A long, exposed helix offers a binder no deep pocket to fill. Its leucines and isoleucines lie in a narrow stripe among charged and amide side chains, so a partner has to cover the greasy surface without leaving buried polar groups unpaired. That was the problem posed by this mostly helical site on IQCJ-SCHIP1 readthrough transcript protein isoform X1, from Acanthomorphata.

The target sequence, possibly one domain of the protein: MADLLPHMPHISECLMKRSLKPTDLRDMTLGQLQVIVNDLHSQIESLNEELVQLLLIRDELHMEQDAMLVDIEDLTRHAESQQKHLAERTLSK

The starting minibinder, 93 residues long: KKKKKDDDDDDDDDLEEELRREVIRKMEDIFDFVELLAMLRRDVKENIEGMRRINREFKNGGGPPDILKLVKALGRSNNPPYKKLYRRILRRL

All structures and outcomes here were computed by structure prediction, and none was measured in an experiment. Each step made replacements in the template, the best binder up to that point, which changed only where stated.

## Step 1: F33Q/M51Y

In the binder's first helix, F33 lay against target L47, N48 and L51, while M51 grazed target L61, E64, Q65 and M68. Replacing both was predicted to leave the stability of the complex about unchanged. The binder took a different pose, with Q33 on target I44 and Y51 on target R58, L61, H62 and Q65, which made either side chain hard to judge alone.

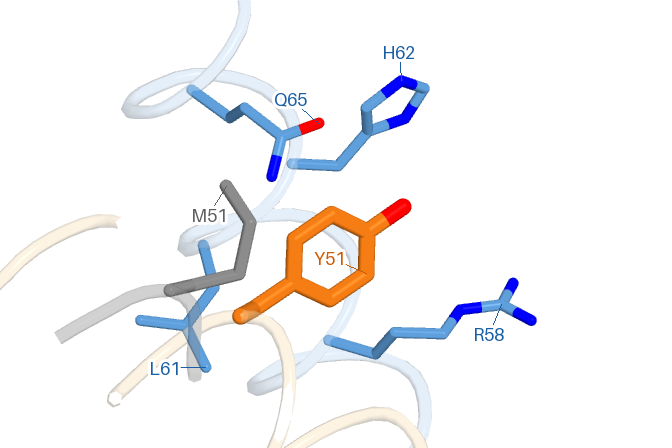
M51Y beside target R58, L61, H62 and Q65 (blue), with the old side chain in gray, the new one in orange and the old binder laid onto the new pose. Dashes in these pictures mark polar contacts in a single prediction; a bond that most other predictions lack is treated as absent in the text.

## Step 2: L40V/N55R

Binder L40 touched target L54, L55 and R58, whereas N55, farther along the first helix, had no steady partner. The pair was predicted neither to stabilize nor to destabilize the complex. The shorter V40 met target L51 and L54, and R55 formed a salt bridge with target E64. An exposed ion pair may have added little, since water competes for both charges.

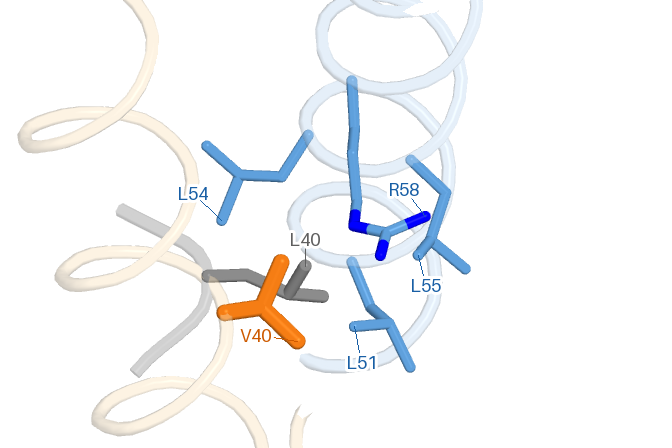
L40V with target L51, L54, L55 and R58.

## Step 3: F33Y/L37N

Binder F33 and L37, a turn apart, shared target L47 and L51, with F33 also reaching target N48 and L37 target E50. These replacements were predicted to destabilize the complex. The pose shifted, both new side chains hydrogen-bonded to target N48, and neither covered target L51. The new bonds may not have repaid the lost hydrophobic contact.

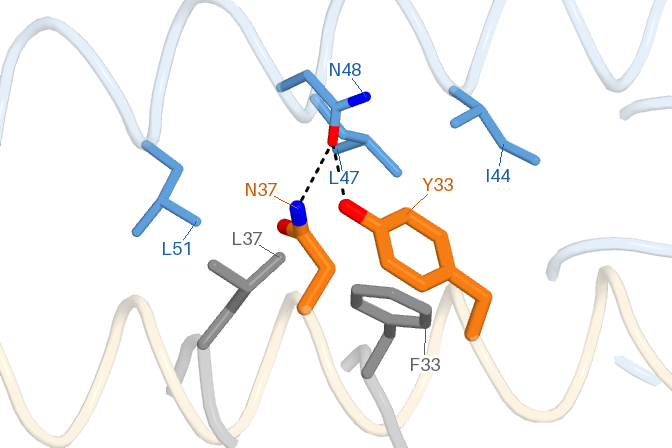
F33Y/L37N with target I44, L47, N48 and L51, the old binder laid onto the new pose.

## Step 4: V44N/I48T

On the first helix, binder V44 rested against target R58, and I48 against target L61. Making both polar was predicted to stabilize the complex, and this design became the template. N44 hydrogen-bonded to the backbone of target L54 and fitted against I57, R58 and L61, while T48 only brushed that last leucine. An amide that could both bond and pack was the likelier source of the gain, although the replacements were not separated.

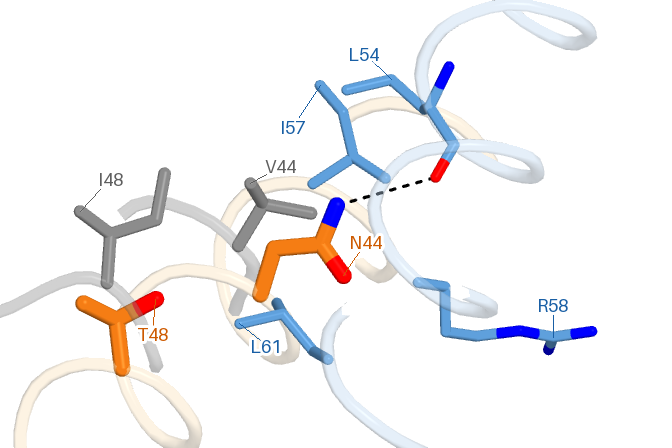
V44N/I48T with target L54, I57, R58 and L61.

## Step 5: V23L/F58T

Binder V23 sat among target L25, I36 and L40; far along the same helix, F58 covered target D71 and L75. The change was predicted to destabilize the complex greatly. L23 met target L33 and V37 instead, and T58 made no lasting contact. Losing the aromatic cover, displacing residue 23 from its cluster, or both could have been responsible.

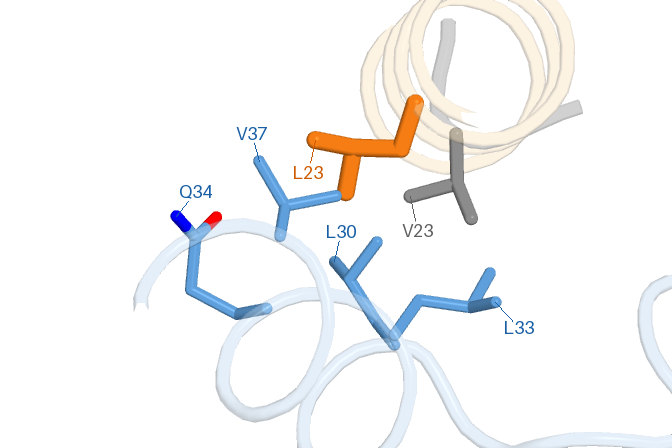
V23L with target L30, L33, Q34 and V37, the old binder laid onto the new pose.

## Step 6: I30V/N44D

Binder I30 nestled against target L40, I44 and L47, and N44 held its hydrogen bond to the backbone of target L54. A large destabilization of the complex was predicted. The binder could not be placed reliably, so no new contacts could be read. Aspartate cannot donate a hydrogen bond to a backbone carbonyl and is costly to bury, which offered one explanation, though trimming I30 may also have mattered.

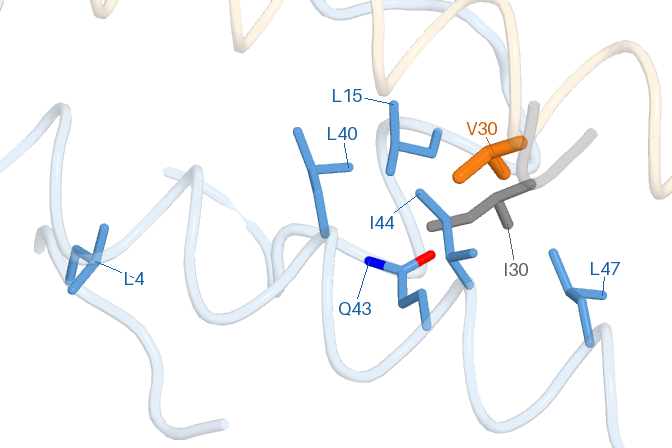
I30V with target L40, Q43, I44 and L47.

## Step 7: F31H/R88E

Binder F31 touched target M1 and R18, and R88, in the third helix, formed a salt bridge with target E73. Together the replacements were predicted to destabilize the complex. Neither new residue kept a steady contact. The charge reversal was a plausible cause, since it put an acid where a base had paired with a target glutamate.

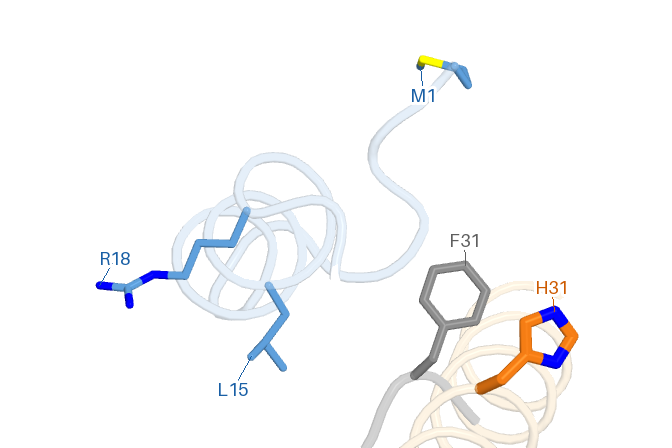
F31H with target M1, L15 and R18.

## Step 8: R21M/K26L

Binder R21 just reached target P22, while K26 stretched across target V37, L40 and I44. The predicted stability of the complex hardly moved. M21 found no steady partner, and L26 kept the lysine's contacts and added target H41. The lysine had probably served through its hydrocarbon stem, which leucine could imitate.

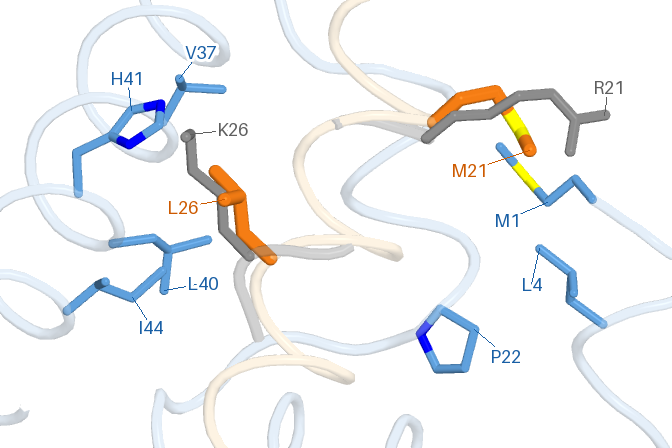
R21M/K26L with target P22, V37, L40, H41 and I44.

## Step 9: V23F/R92Y

Binder V23 occupied the cluster of target L25, I36 and L40. R92, in the third helix, formed salt bridges with target E73 and E80 and a hydrogen bond with T76, despite the like charge of nearby target R77. Aromatic rings at both positions were predicted to destabilize the complex. F23 added target L5 and V37 to its neighbours, but Y92 merely leaned on target E80. The lost polar network may have outweighed the added packing, or the phenylalanine may have been too bulky.

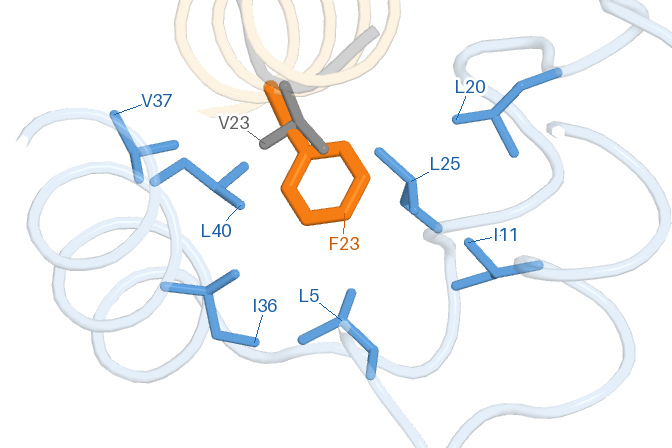
V23F with target L5, L25, I36, V37 and L40.

## Step 10: L36Q/N44V

Binder L36 touched target L51, and N44 bonded to the backbone of target L54 beside I57, R58 and L61. This pair was predicted to destabilize the complex severely. Q36 lost steady contact, and V44 retained only target R58 and L61. The result fitted a role for the asparagine's hydrogen bond, although a leucine contact disappeared at the same time.

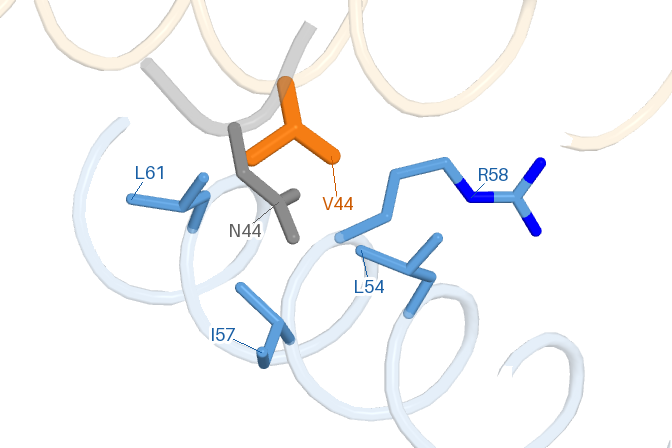
N44V with target L54, I57, R58 and L61, the old binder laid onto the new pose.

## Step 11: F31L/L37I

Binder F31 lay on target M1 and R18, and L37 on target L47, E50, L51 and L54. No appreciable change in the stability of the complex was predicted. L31 kept its partners and added target L15, and I37 touched the same residues as the leucine. Both sites apparently accepted a different hydrophobic shape.

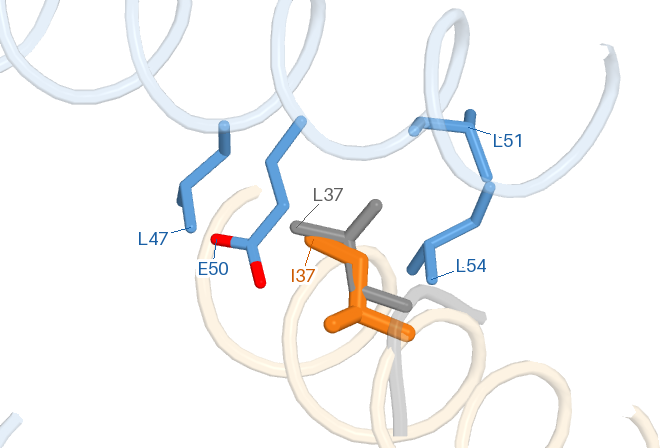
L37I with target L47, E50, L51 and L54.

## Step 12: L37N/I67L

Binder L37 faced target L47, E50, L51 and L54, while I67, in the second helix, touched target L75. The complex was predicted to be about as stable as before. N37 hydrogen-bonded to target E50 and the backbone of L47 while still lying against L51 and L54. Binder L67 only skimmed target T76 and A79, and binder R92 lost its salt bridge to target E73, so gains and losses may have cancelled.

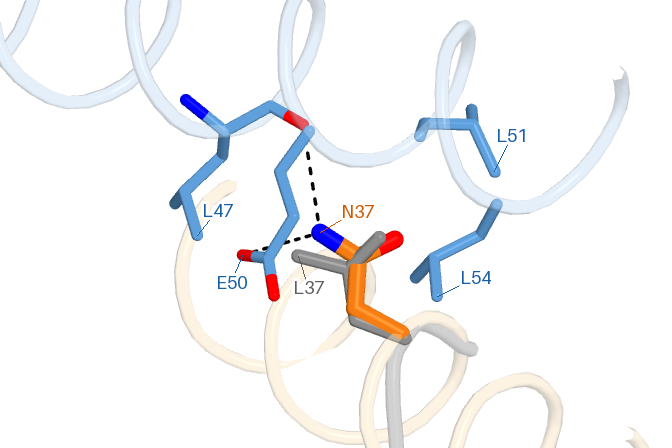
L37N with target L47, E50, L51 and L54.

## Step 13: F33N/P65I

Binder F33 covered target L47, N48 and L51, and P65, in the loop after the first helix, rested on target L75. Replacing them was predicted to destabilize the complex sharply. N33 kept only target L47, and I65 had no steady contact. A smaller side chain at 33 probably buried less surface, but glutamine had been tolerated there in another pose in step 1, so losing the rigid proline may have counted as much.

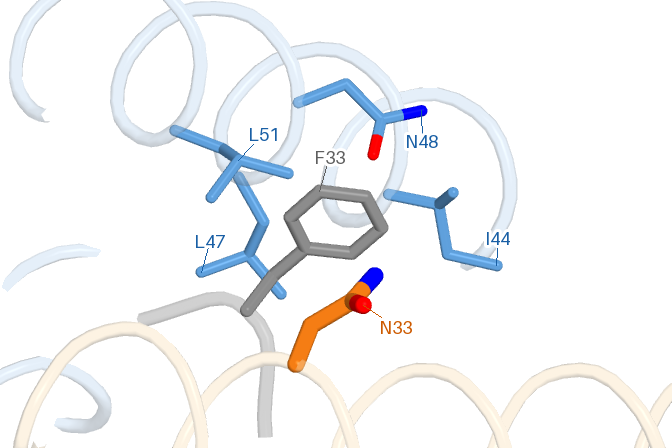
F33N with target I44, L47, N48 and L51.

## Step 14: V34G/L70F

Binder V34 made only glancing contact with target M1 and L47, and L70, in the second helix, met target I72. The replacements were predicted to destabilize the complex. G34 had no steady partner and F70 stayed on target I72, so these contacts explained little. Glycine may have weakened the first helix.

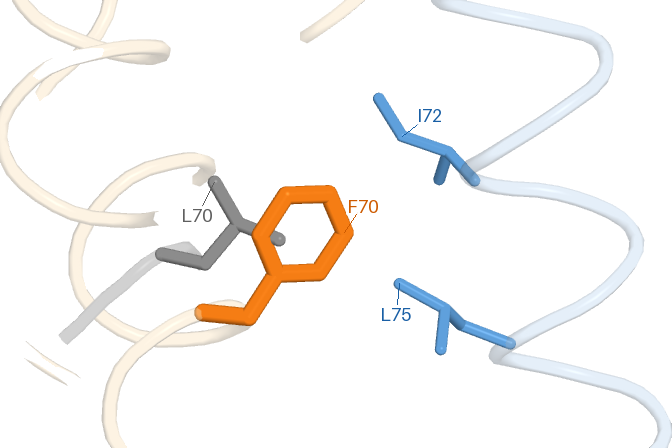
L70F with target I72 and L75.

## Step 15: N44D/M51T

Binder N44 bonded to the backbone of target L54, and M51 lay along target L61, E64 and Q65. This combination was predicted to destabilize the complex greatly, and it gave no trustworthy pose. Aspartate at 44 had now accompanied that result twice, which pointed to the exchange of amide for carboxylate without isolating it.

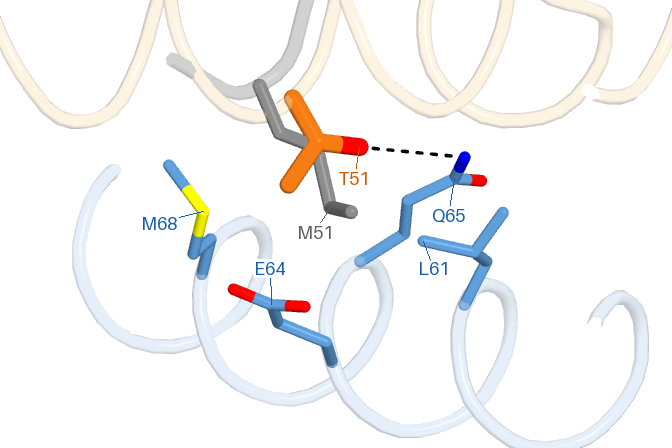
M51T with target L61, E64, Q65 and M68.

## Step 16: V23I/F31A

Binder V23 contacted target L25, I36 and L40, and F31 contacted target M1 and R18. The predicted stability of the complex stayed much the same. I23 kept the valine's partners and added target L33 and V37, while A31 scarcely reached target R18. The ring at 31 thus seemed dispensable, which cast more suspicion on R88E in step 7.

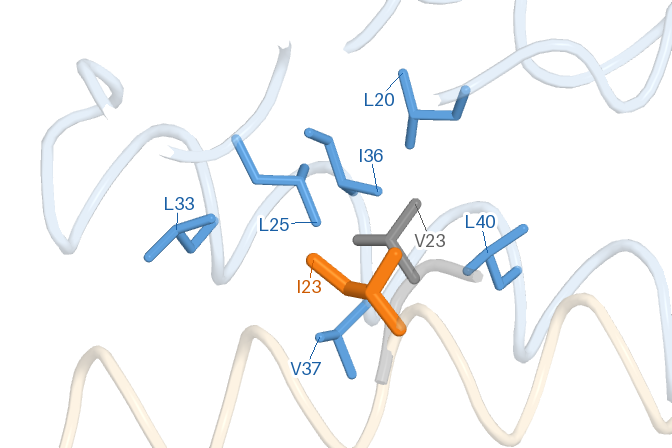
V23I with target L25, L33, I36, V37 and L40.

## Step 17: L37N/M51Y

Binder L37 sat against target L47, E50, L51 and L54, and M51 against target L61, E64 and Q65. The pair was predicted to stabilize the complex and was carried into the template. N37 again hydrogen-bonded to target E50 and the backbone of L47, while Y51 spread over target E64, Q65 and M68. Binder I24 lost target L20 and K21, as it had in several neutral and unfavorable steps, so those contacts were a poor guide. Each replacement had appeared earlier without a gain, suggesting that the benefit depended on the accompanying residues.

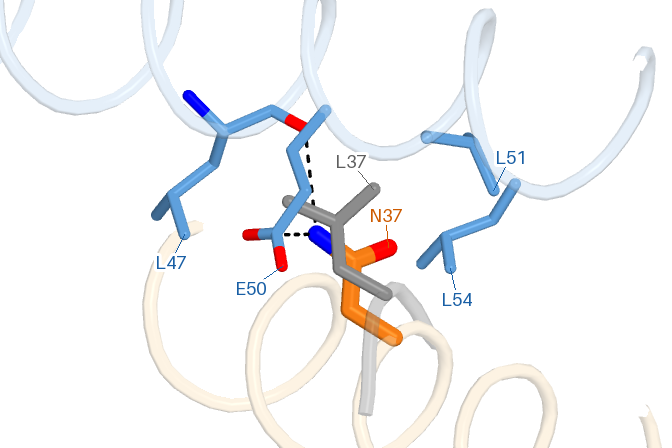
L37N with target L47, E50, L51 and L54.

## What the target wanted

The best design carried L37N/V44N/I48T/M51Y. It was predicted to form a far more stable complex than the starting binder, with a confidently modelled interface.

Its sequence: KKKKKDDDDDDDDDLEEELRREVIRKMEDIFDFVELNAMLRRDNKENTEGYRRINREFKNGGGPPDILKLVKALGRSNNPPYKKLYRRILRRL

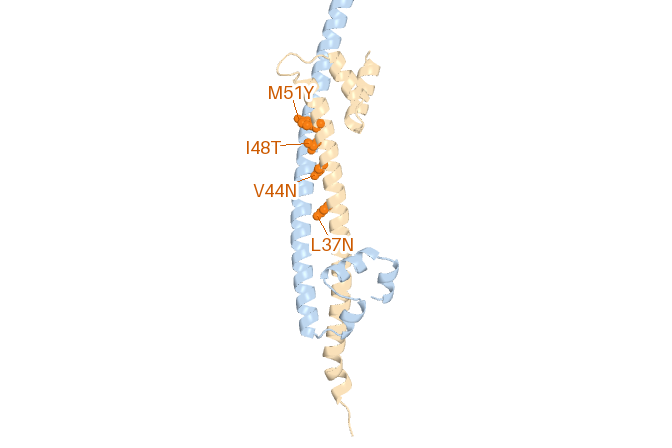
The whole final complex, with the target in pale blue, the binder in pale orange and the side chains that differ from the start as orange spheres.

The predictions favored a long hydrophobic face on the binder's first helix, where L19, V23, M27, I30, F33, L36 and L40 followed the target's stripe from L25 to L55. Valine or isoleucine suited binder position 23, and either lysine or leucine served at 26. Within that face they favored neutral amides at 37 and 44, able to reach the target backbone while still packing, together with tyrosine at 51. Farther along, binder F58, P65, I67 and L70 covered target I72 and L75, and binder R88 and R92 supplied positive charge to the acidic patch of target E73 and E80.

The predictions most consistently disfavored giving up asparagine at binder position 44, whether for aspartate or valine. They also went against designs that lost the arginine at 88 or 92, placed glycine at 34, made 36 or 58 polar, or lost F33 and P65 together. Because every replacement was made alongside another, each of these single-position preferences remained an inference.